Mutating a minibinder against a DUF1344 domain-containing protein

The target is a DUF1344 domain-containing protein from Hyphomicrobiales, possibly a single domain of it.

Target sequence: MRKLILAASALALMSGAALATEVDGTVAKFNPAVRVITLTNGESFTIPRDVAIPPQLAPGKRVAIDQHDNGAKIESVMVDAAS

Starting binder sequence: QSEFENALKERRKREILKMINDIKDEIEDFLAKVDLSAADRDALKDLLLPLRQKKKQVERVEPSDPDSTLSNLRDNVEDVRDAFEEIVAKVAAQ

Here is the predicted structure of the unmutated complex.
């Protein structure tokens, strides 16, 4: 508990970073051939090859897509296991 | 944000919009001219949806957005192109 110094420095260095945003929705369609997820609200995402798509992703599942740079960069895709 | 920096950003936006329109035209031309399986046709049509969204995102980029925003949008458009080219290669190998 006495080595606290580095955490405060890391927080200071993160000032000015673009804020992450999260898109939540229900999957209407997933096309694995082109890595496209379409949500029931009509939004559609091409998932970069370096971002994992959970194997549970399917129509009717609830998904969260984490983004940076005002939606310009997709960071992760998560499926709600309880959906 | 100088008028010069704004003009450079607008030029970059126009360049990305041209890429998007060219890819859209290539996909639509391929759909029109090539005898495709139902699955390949469906995949190509599904690519057009995120491409249209990227066009709107590029059009909405503001001078206050980070410089990386346009670079990331361009990378997303290239991902669509790569997915299209993979389907083209698969069809050519059949």
């Amino acid at each position: 508990m006495r080595k606290l110094i580095l955490a405060a420095s890391a927080l200071a260095l993160m000032s000015g970073a673009a804020l992450a945003t999260e898109v939540d929705g229900t999957v209407a369609k997933f096309n694995p051939a082109v890595r496209v997820i379409t949500l029931t609200n009509g939004e559609s995402f091409t998932i970069p090859r370096d971002v994992a798509i959970p194997p549970q992703l399917a129509p009717g599942k609830r998904v969260a897509i984490d983004q940076h740079d005002n939606g310009a960069k997709i960071e992760s895709v998560m499926v709600d296991a309880a959906s | 944000q100088s008028e010069f920096e704004n003009a450079l950003k607008e030029r970059r936006k126009r360049e990305i919009l041209k890429m998007i329109n060219d890819i859209k035209d290539e996909i639509e031309d391929f759909l029109a001219k090539v005898d495709l399986s139902a699955a390949d046709r469906d995949a190509l049509k599904d690519l057009l949806l995120p491409l249209r969204q990227k066009k709107k995102q590029v059009e909405r980029v503001e001078p206050s957005d980070p410089d990386s925003t346009l670079s990331n949008l361009r990378d997303n458009v290239e991902d669509v192109r790569d997915a299209f080219e993979e389907i083209v290669a698969k069809v050519a190998a059949q």

Every structure here is a computed model of target and binder together, and every binding outcome is a prediction, not a measurement.

The first design changes L to H at position 73 and I to F at position 87, both in the binder's third helix. L73 packs against the target's A72, and I87 against its V34. The prediction classes this mutant as affinity-reducing, so the starting design remains the running best. The model finds no convincing way to dock it. A polar ring and a bulky aromatic may each suit these small nonpolar partners poorly, but their effects cannot be separated.

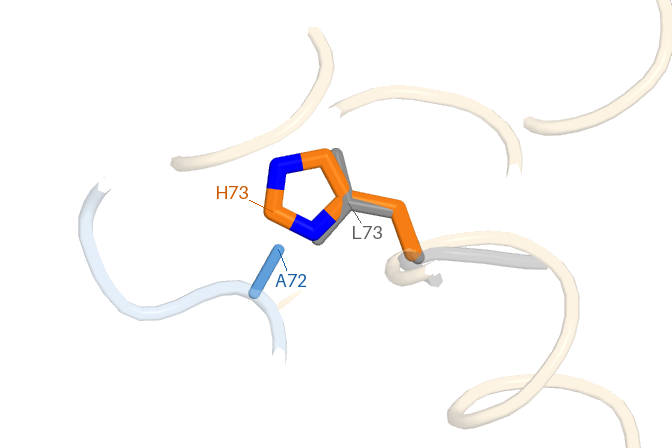
L to H at position 73 near the target's A72, with the variant laid onto the earlier pose; in close-ups the old side chain is gray, the new one orange and target residues blue. Throughout, dashed lines are the polar contacts of just the one model drawn; the text goes by what most predictions agree on, which may be fewer bonds.

The next design changes D to E at position 79 in helix 3, where D79 only grazes the target's T46 and P48. The model says this probably impairs binding, and the mutation is dropped. The binder's placement becomes uncertain, which such slight contacts do not explain.

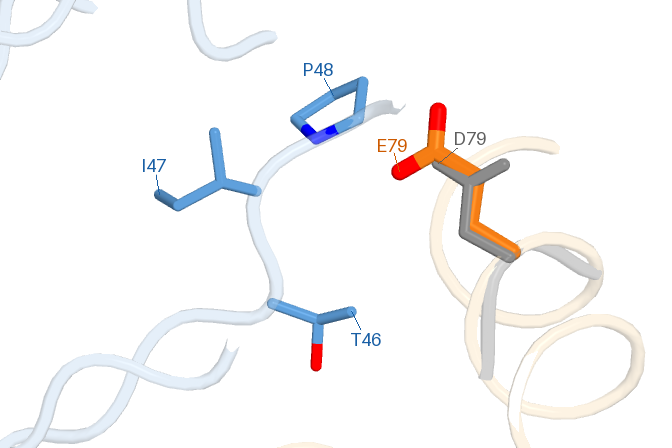
D to E at position 79, laid onto the earlier pose, with the target's T46, I47 and P48.

One turn along helix 3, a design changes A to I at position 83. A83 rests against V34, in a target loop. Predicted target engagement improves, making this the running best. I83 still meets V34, and its larger, branched side chain plausibly fills the space better. Elsewhere, the binder's D46 gains packing against the target's N31 and D65 gains a hydrogen bond to its N70, while P50 leaves the target's T46 and I87 eases away from V34.

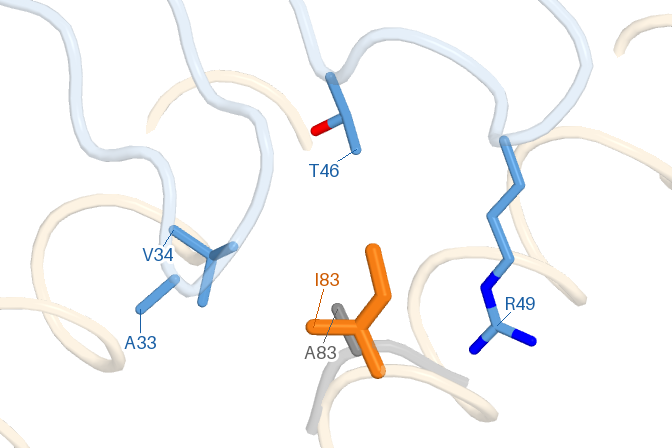
A to I at position 83, with the target's A33, V34, T46 and R49.

The next design combines D to E at position 42, D to A at position 46 and E to D at position 86. In helix 2, D42 and D46 each form a salt bridge with the target's K29 and a hydrogen bond with its N31, and D46 packs against both. In helix 3, E86 pairs with the target's R49. These mutations render the binder far less sticky in the prediction and are discarded. No reliable complex emerges. Removing the charge at position 46 is a reasonable suspect, though this design does not isolate it.

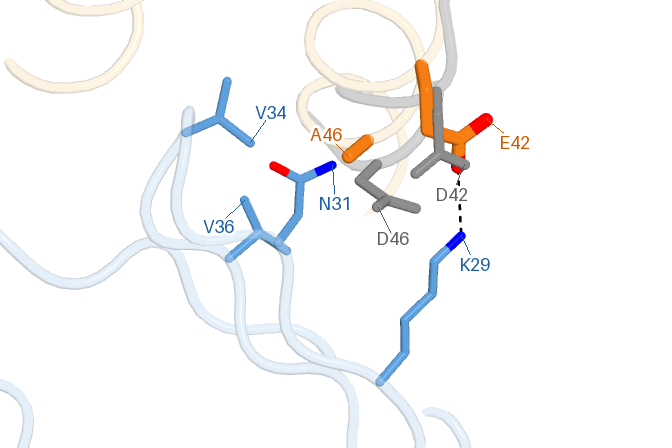
D to A at position 46 and D to E at position 42, with the target's K29, N31, V34 and V36.

Another design changes D to N at position 42, N to M at position 76 and D to E at position 82. D42 holds the target's K29 and N31, N76 hydrogen-bonds to the backbone of its A72, and D82 brushes its R49. The takeaway is that predicted binding deteriorates, so the running best stands. N42 loses the salt bridge and hardly reaches N31, M76 packs against the target's A72 and I74 without the hydrogen bond, and E82 remains marginal. The added nonpolar contact apparently does not repay the lost polar ones.

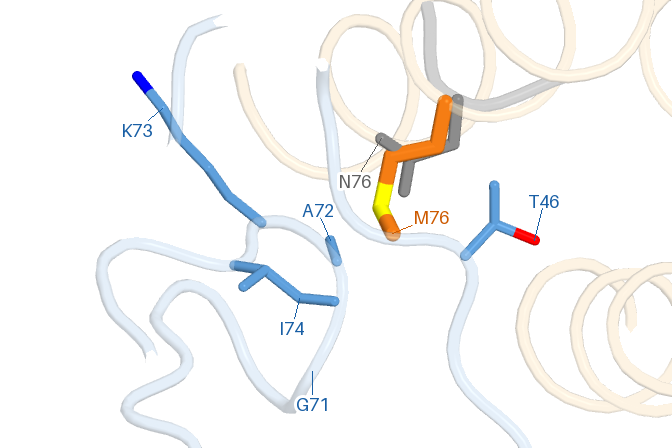
N to M at position 76, with the target's T46, G71, A72, K73 and I74.

Next comes N to F at position 72 in helix 3. The binder's N72 hydrogen-bonds to the target's D69 and lies against its A72 and K73. This mutant is predicted to be strongly affinity-reducing and is set aside. It has no dependable docked position. Phenylalanine cannot donate the hydrogen bond, and its ring may be too large for this polar spot.

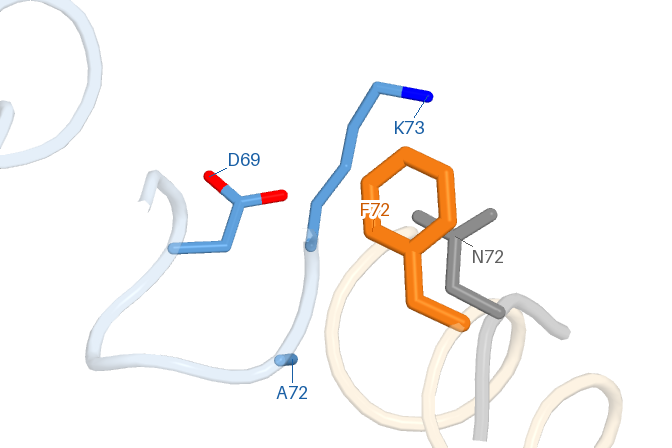
N to F at position 72, with the target's D69, A72 and K73.

The following design changes L to K at position 49 in helix 2 and E to D at position 86. L49 now only skims the target's T38 and S44, while E86 forms its salt bridge with the target's R49. By the model, the pair probably improves binding, and both mutations join the running best. The binder's K49 hydrogen-bonds to the backbone of the target's G42 and packs against G42 and S44. The shorter D86 scarcely reaches R49, and the binder's D65 loses its bond to N70. Lysine's long, polar-tipped chain may suit this strand better than leucine does, but neither mutation is tested alone.

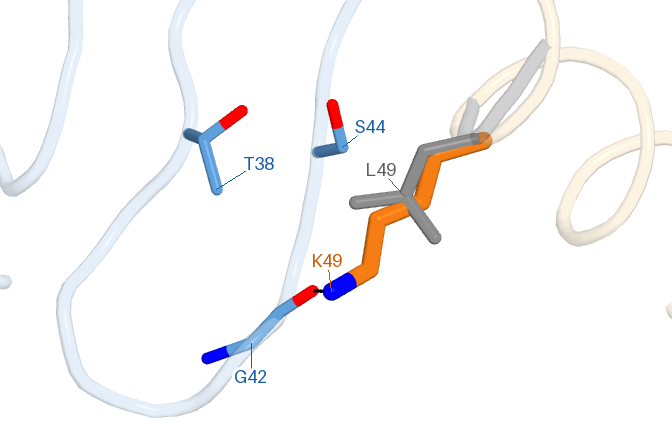
L to K at position 49, with the target's T38, G42 and S44.

Near the start of helix 3, a design changes S to Y at position 68. S68 hydrogen-bonds to the target's D69. Computed engagement is reduced relative to the running best, so serine stays. Y68 packs against D69 without that bond. The binder's T69 also gains contact with D69, and its D46 with the target's V36. A carboxylate is likely better served by a well-placed hydroxyl than by a neighboring ring.

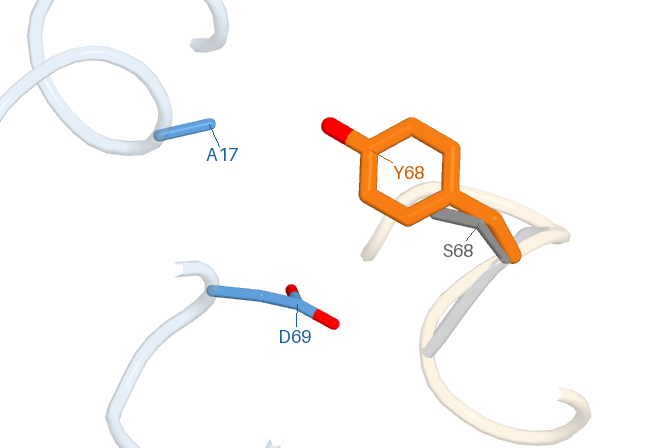
S to Y at position 68, with the old binder laid onto the new pose and the target's A17 and D69 drawn.

The next design changes I to L at position 83, where isoleucine packs against the target's V34. This makes the binder much less sticky in the model, and I83 is retained. L83 still touches V34, and the binder's D46 gains contact with the target's V36, so the contacts do not explain the drop. Leucine and isoleucine are the same size but branch at different carbons, which suggests that shape matters here.

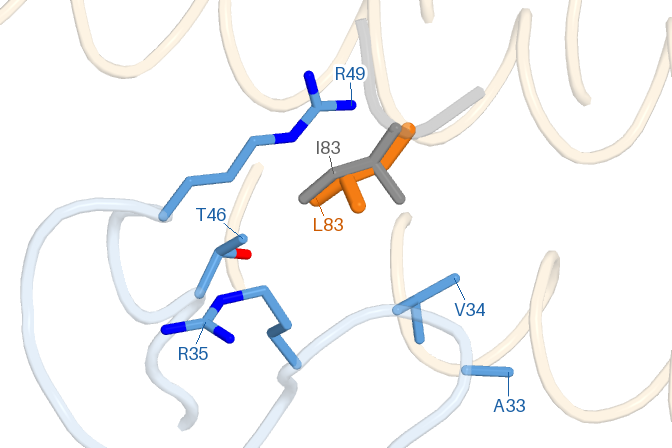
I to L at position 83, with the target's A33, V34, R35, T46 and R49.

In the binder loop before helix 3, a design changes D to E at position 65. D65 makes only glancing contact with the target's N70. The upshot is that binding is expected to weaken, and the running best is unchanged. E65 is just as peripheral, leaving no evident cause.

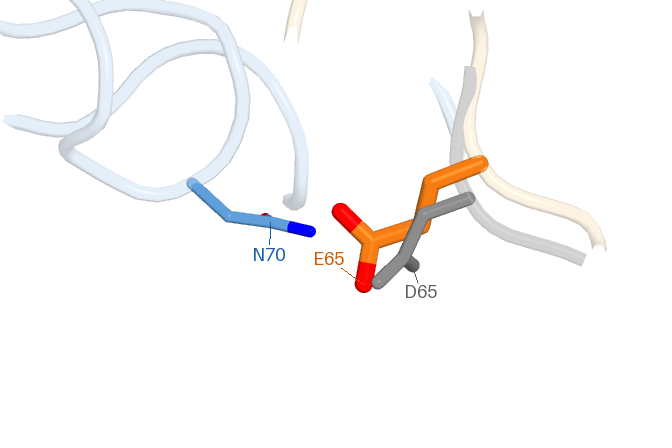
D to E at position 65, with the target's N70.

Another design changes T to R at position 69 in helix 3. The binder's T69 lightly touches the target's D69 and A72. The mutant falls in the affinity-reducing class by prediction and is not kept. R69 lies against D69 but forms no salt bridge, and the binder's Q57 loses a hydrogen bond to the backbone of the target's N70. The long arginine may disturb this loop without securing a charge pair in return.

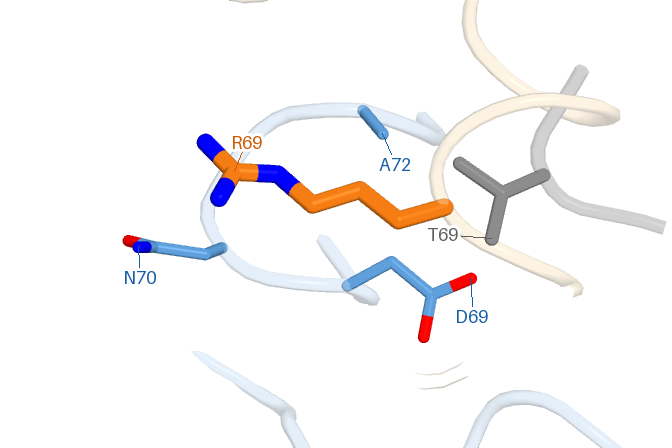
T to R at position 69, with the target's D69, N70 and A72.

Facing the same loop from helix 2, a design changes Q to H at position 57. Q57 hydrogen-bonds to the backbone of the target's N70 and G71. Modeling indicates that this probably improves binding, and it becomes the running best. H57 keeps the bond to N70 and trades the one to G71 for packing against the target's G71 and A72. Farther away, the binder's D79 gains a salt bridge with the target's R49. Histidine may suit this position because it offers both a hydrogen-bonding group and a flat face to lay against small residues.

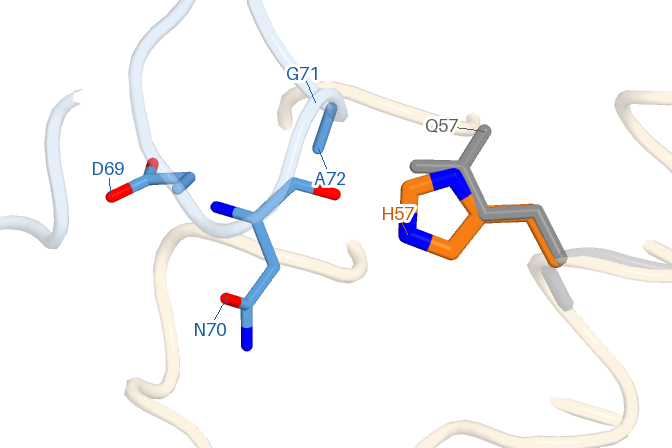
Q to H at position 57, with the target's D69, N70, G71 and A72.

The next design combines D to Y at position 46, P to I at position 50 and V to Y at position 80. D46 engages the target's K29 and N31, P50 sits against its V36, S44 and F45, and V80 against its T46. Predicted engagement is greatly reduced, and all three mutations are dropped. The model cannot settle on a binding arrangement. Enlarging these central residues together may crowd the target's strands, and the D46 salt bridge is forfeited too.

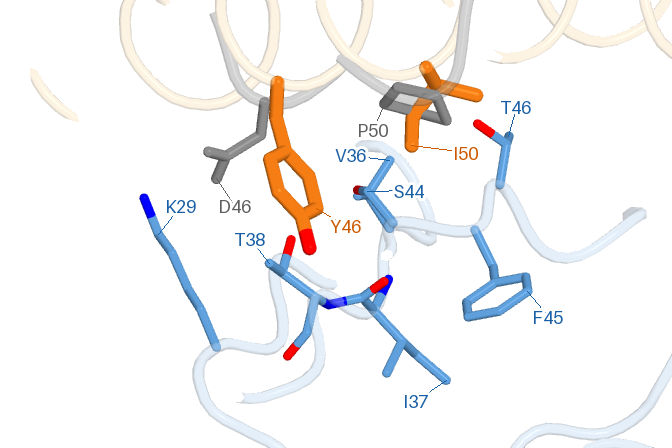
D to Y at position 46 and P to I at position 50, laid onto the earlier pose, with the target's K29, V36, I37, T38, S44, F45 and T46.

A further design changes only D to S at position 46, the residue that packs against and bonds to the target's K29 and N31. The modeled binder becomes far less sticky, so D46 stays. S46 loses those interactions and simply touches the target's V36. Because serine is small, crowding is an unlikely cause. The aspartate's charge and hydrogen bonding appear essential, consistent with the designs carrying alanine or tyrosine here.

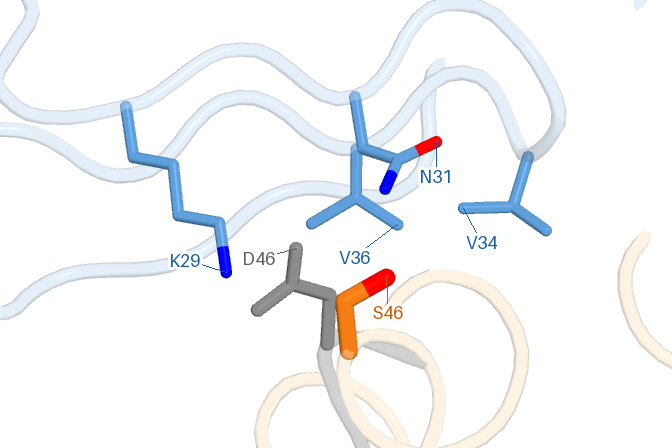
D to S at position 46, with the target's K29, N31, V34 and V36.

Next, a design changes A to S at position 43, D to E at position 79 and I to V at position 87. A43, in helix 2, packs against the target's V34, D79 pairs with its R49, and I87 just grazes V34. The net result is that predicted binding declines, and the running best holds. S43 keeps touching V34 and hydrogen-bonds to the target's N31, while the binder's D42 loses its own bond to N31. E79 keeps the salt bridge, bonds to the backbone of R49 and packs against the target's P48 and R49, as the binder's D82 loses contact there. V87 remains marginal, and the binder's D46 picks up the target's V36. These exchanges give no clear reason for the decline.

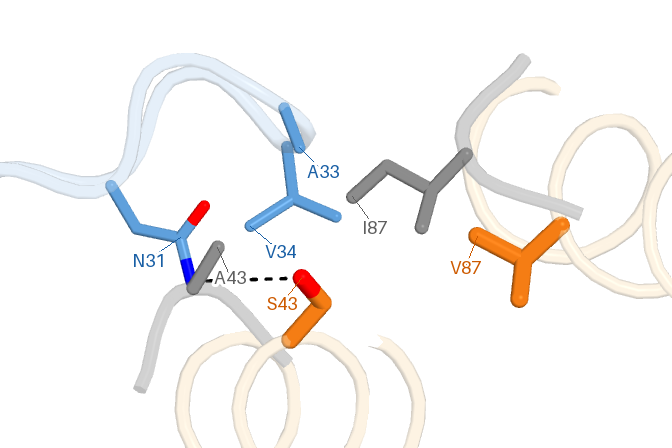
A to S at position 43 and I to V at position 87, with the target's N31, A33 and V34.

The following design changes A to F at position 43, where alanine lies against the target's V34. It is classed as strongly affinity-reducing in the prediction and is left behind. No trustworthy docking is found, plausibly because the gap beside V34 is too narrow for a ring.

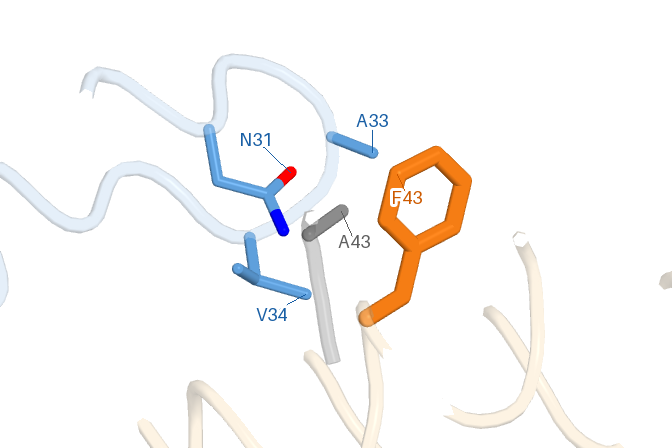
A to F at position 43, with the target's N31, A33 and V34.

Another design changes A to S at position 43, D to E at position 79 and V to I at position 80. The old residues contact the target's V34, R49 and T46, respectively. According to the model, the combination probably impairs binding, and it is not adopted. S43 again takes over the N31 hydrogen bond from the binder's D42, and E79 bonds to the backbone of R49 without a salt bridge. I80 still meets T46, and the binder's T69 gains hydrogen bonds to the target's D69. However, the binder's P50 loses the target's F45 and its D82 loses R49, so the larger I80 may be shifting the fit.

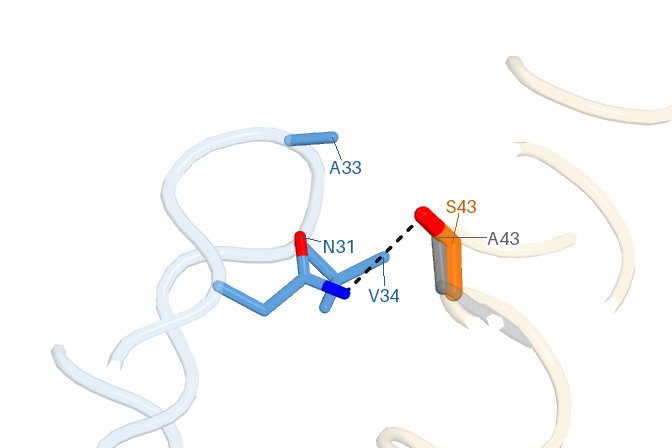
A to S at position 43, with the target's N31, A33 and V34.

The next design pairs P to F at position 63 with V to I at position 80. P63, in a binder loop, has no lasting target contact, while V80 packs against the target's T46. Predicted engagement falls below the running best, which stays in place. F63 remains off the interface and I80 stays on T46, but P50 again loses F45 and D82 loses R49. The loss at F45 in both I80 designs casts suspicion on the extra bulk, although replacing a loop proline could also matter.

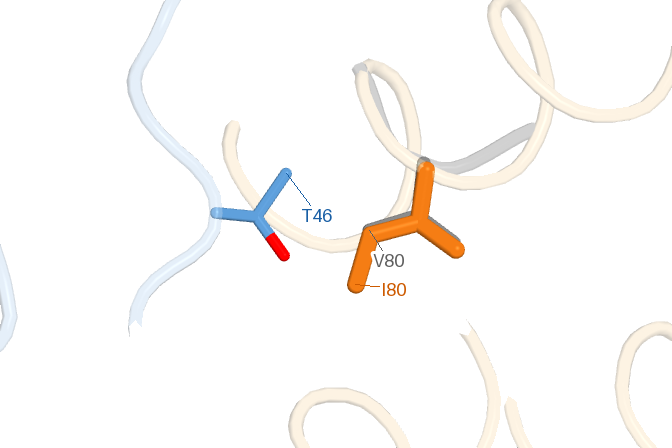
V to I at position 80, with the target's T46.

A further design changes F to A at position 4, A to S at position 43 and D to E at position 79. F4, in helix 1, makes no consistent target contact, A43 touches the target's V34, and D79 pairs with its R49. Together these render the binder stickier in the prediction, giving a new running best. S43 hydrogen-bonds to the target's N31 in place of the binder's D42. E79 packs against the target's P48 and R49 and holds R49 by both a salt bridge and a backbone hydrogen bond. The binder's L47 loses contact with V34, and D82 with R49, while A4 stays away from the target. The longer glutamate may help, but it fared worse alone on the starting design, and also alongside S43 with V87 or I80. The benefit therefore seems to depend on context, and an indirect effect of A4 cannot be excluded.

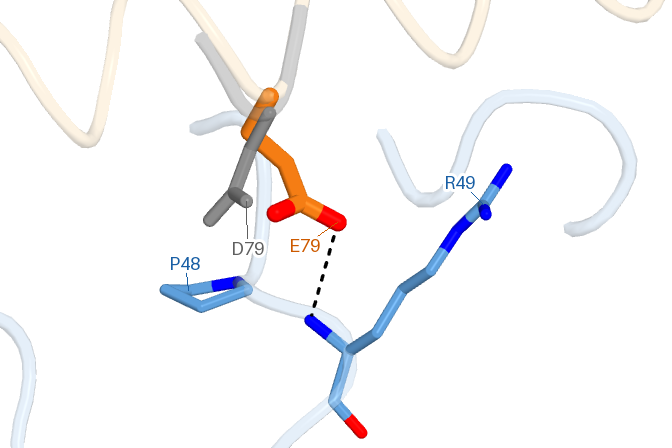
D to E at position 79, with the target's P48 and R49.

That design is the overall best, with far better predicted binding than the start and a confidently modeled interface. It carries A4, S43, K49, H57, E79, I83 and D86.

Final binder sequence: QSEAENALKERRKREILKMINDIKDEIEDFLAKVDLSAADRDSLKDLLKPLRQKKKHVERVEPSDPDSTLSNLRDNVEEVRDIFEDIVAKVAAQ

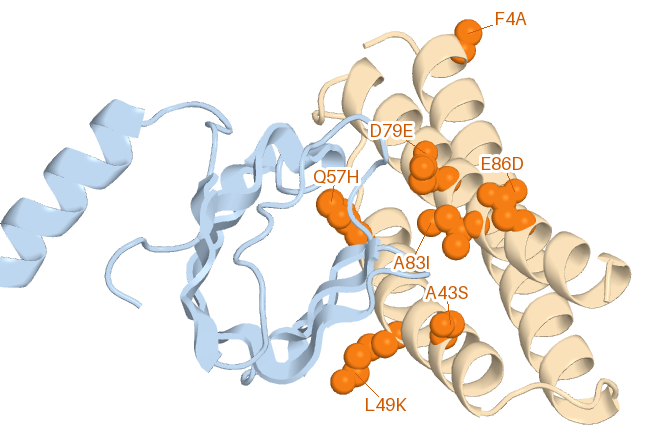
The final complex, with the target pale blue, the binder pale orange and side chains that differ from the start shown as orange spheres.

For this target, the predictions favor a pair of helices with compact nonpolar contacts among well-placed polar ones. On helix 2, they favor aspartate at position 46 against the target's K29 and N31, supported by D42 on K29 and a small residue, alanine or serine, at position 43. The binder's P50 and Q53 lie along the strand around the target's S44, with lysine accepted beside them at position 49. Histidine is favored at position 57, against the target's N70 to A72.

On helix 3, the predictions favor modest hydrogen-bonding side chains, with S68 and N72 facing the target's D69 and N76 facing the backbone of its A72. The best design keeps L73 against that alanine, V80 against the target's T46 and specifically isoleucine at position 83 against its V34. Acidic residues at positions 79 and 86 both pair with the target's R49 in the final model, though their best length appears to depend on their surroundings.

The predictions disfavor removing the charge at position 46, aromatic rings at positions 43, 68 and 72, arginine at position 69 and leucine at position 83. Extra bulk at position 80 also looks unhelpful, although it is only ever tested alongside other mutations.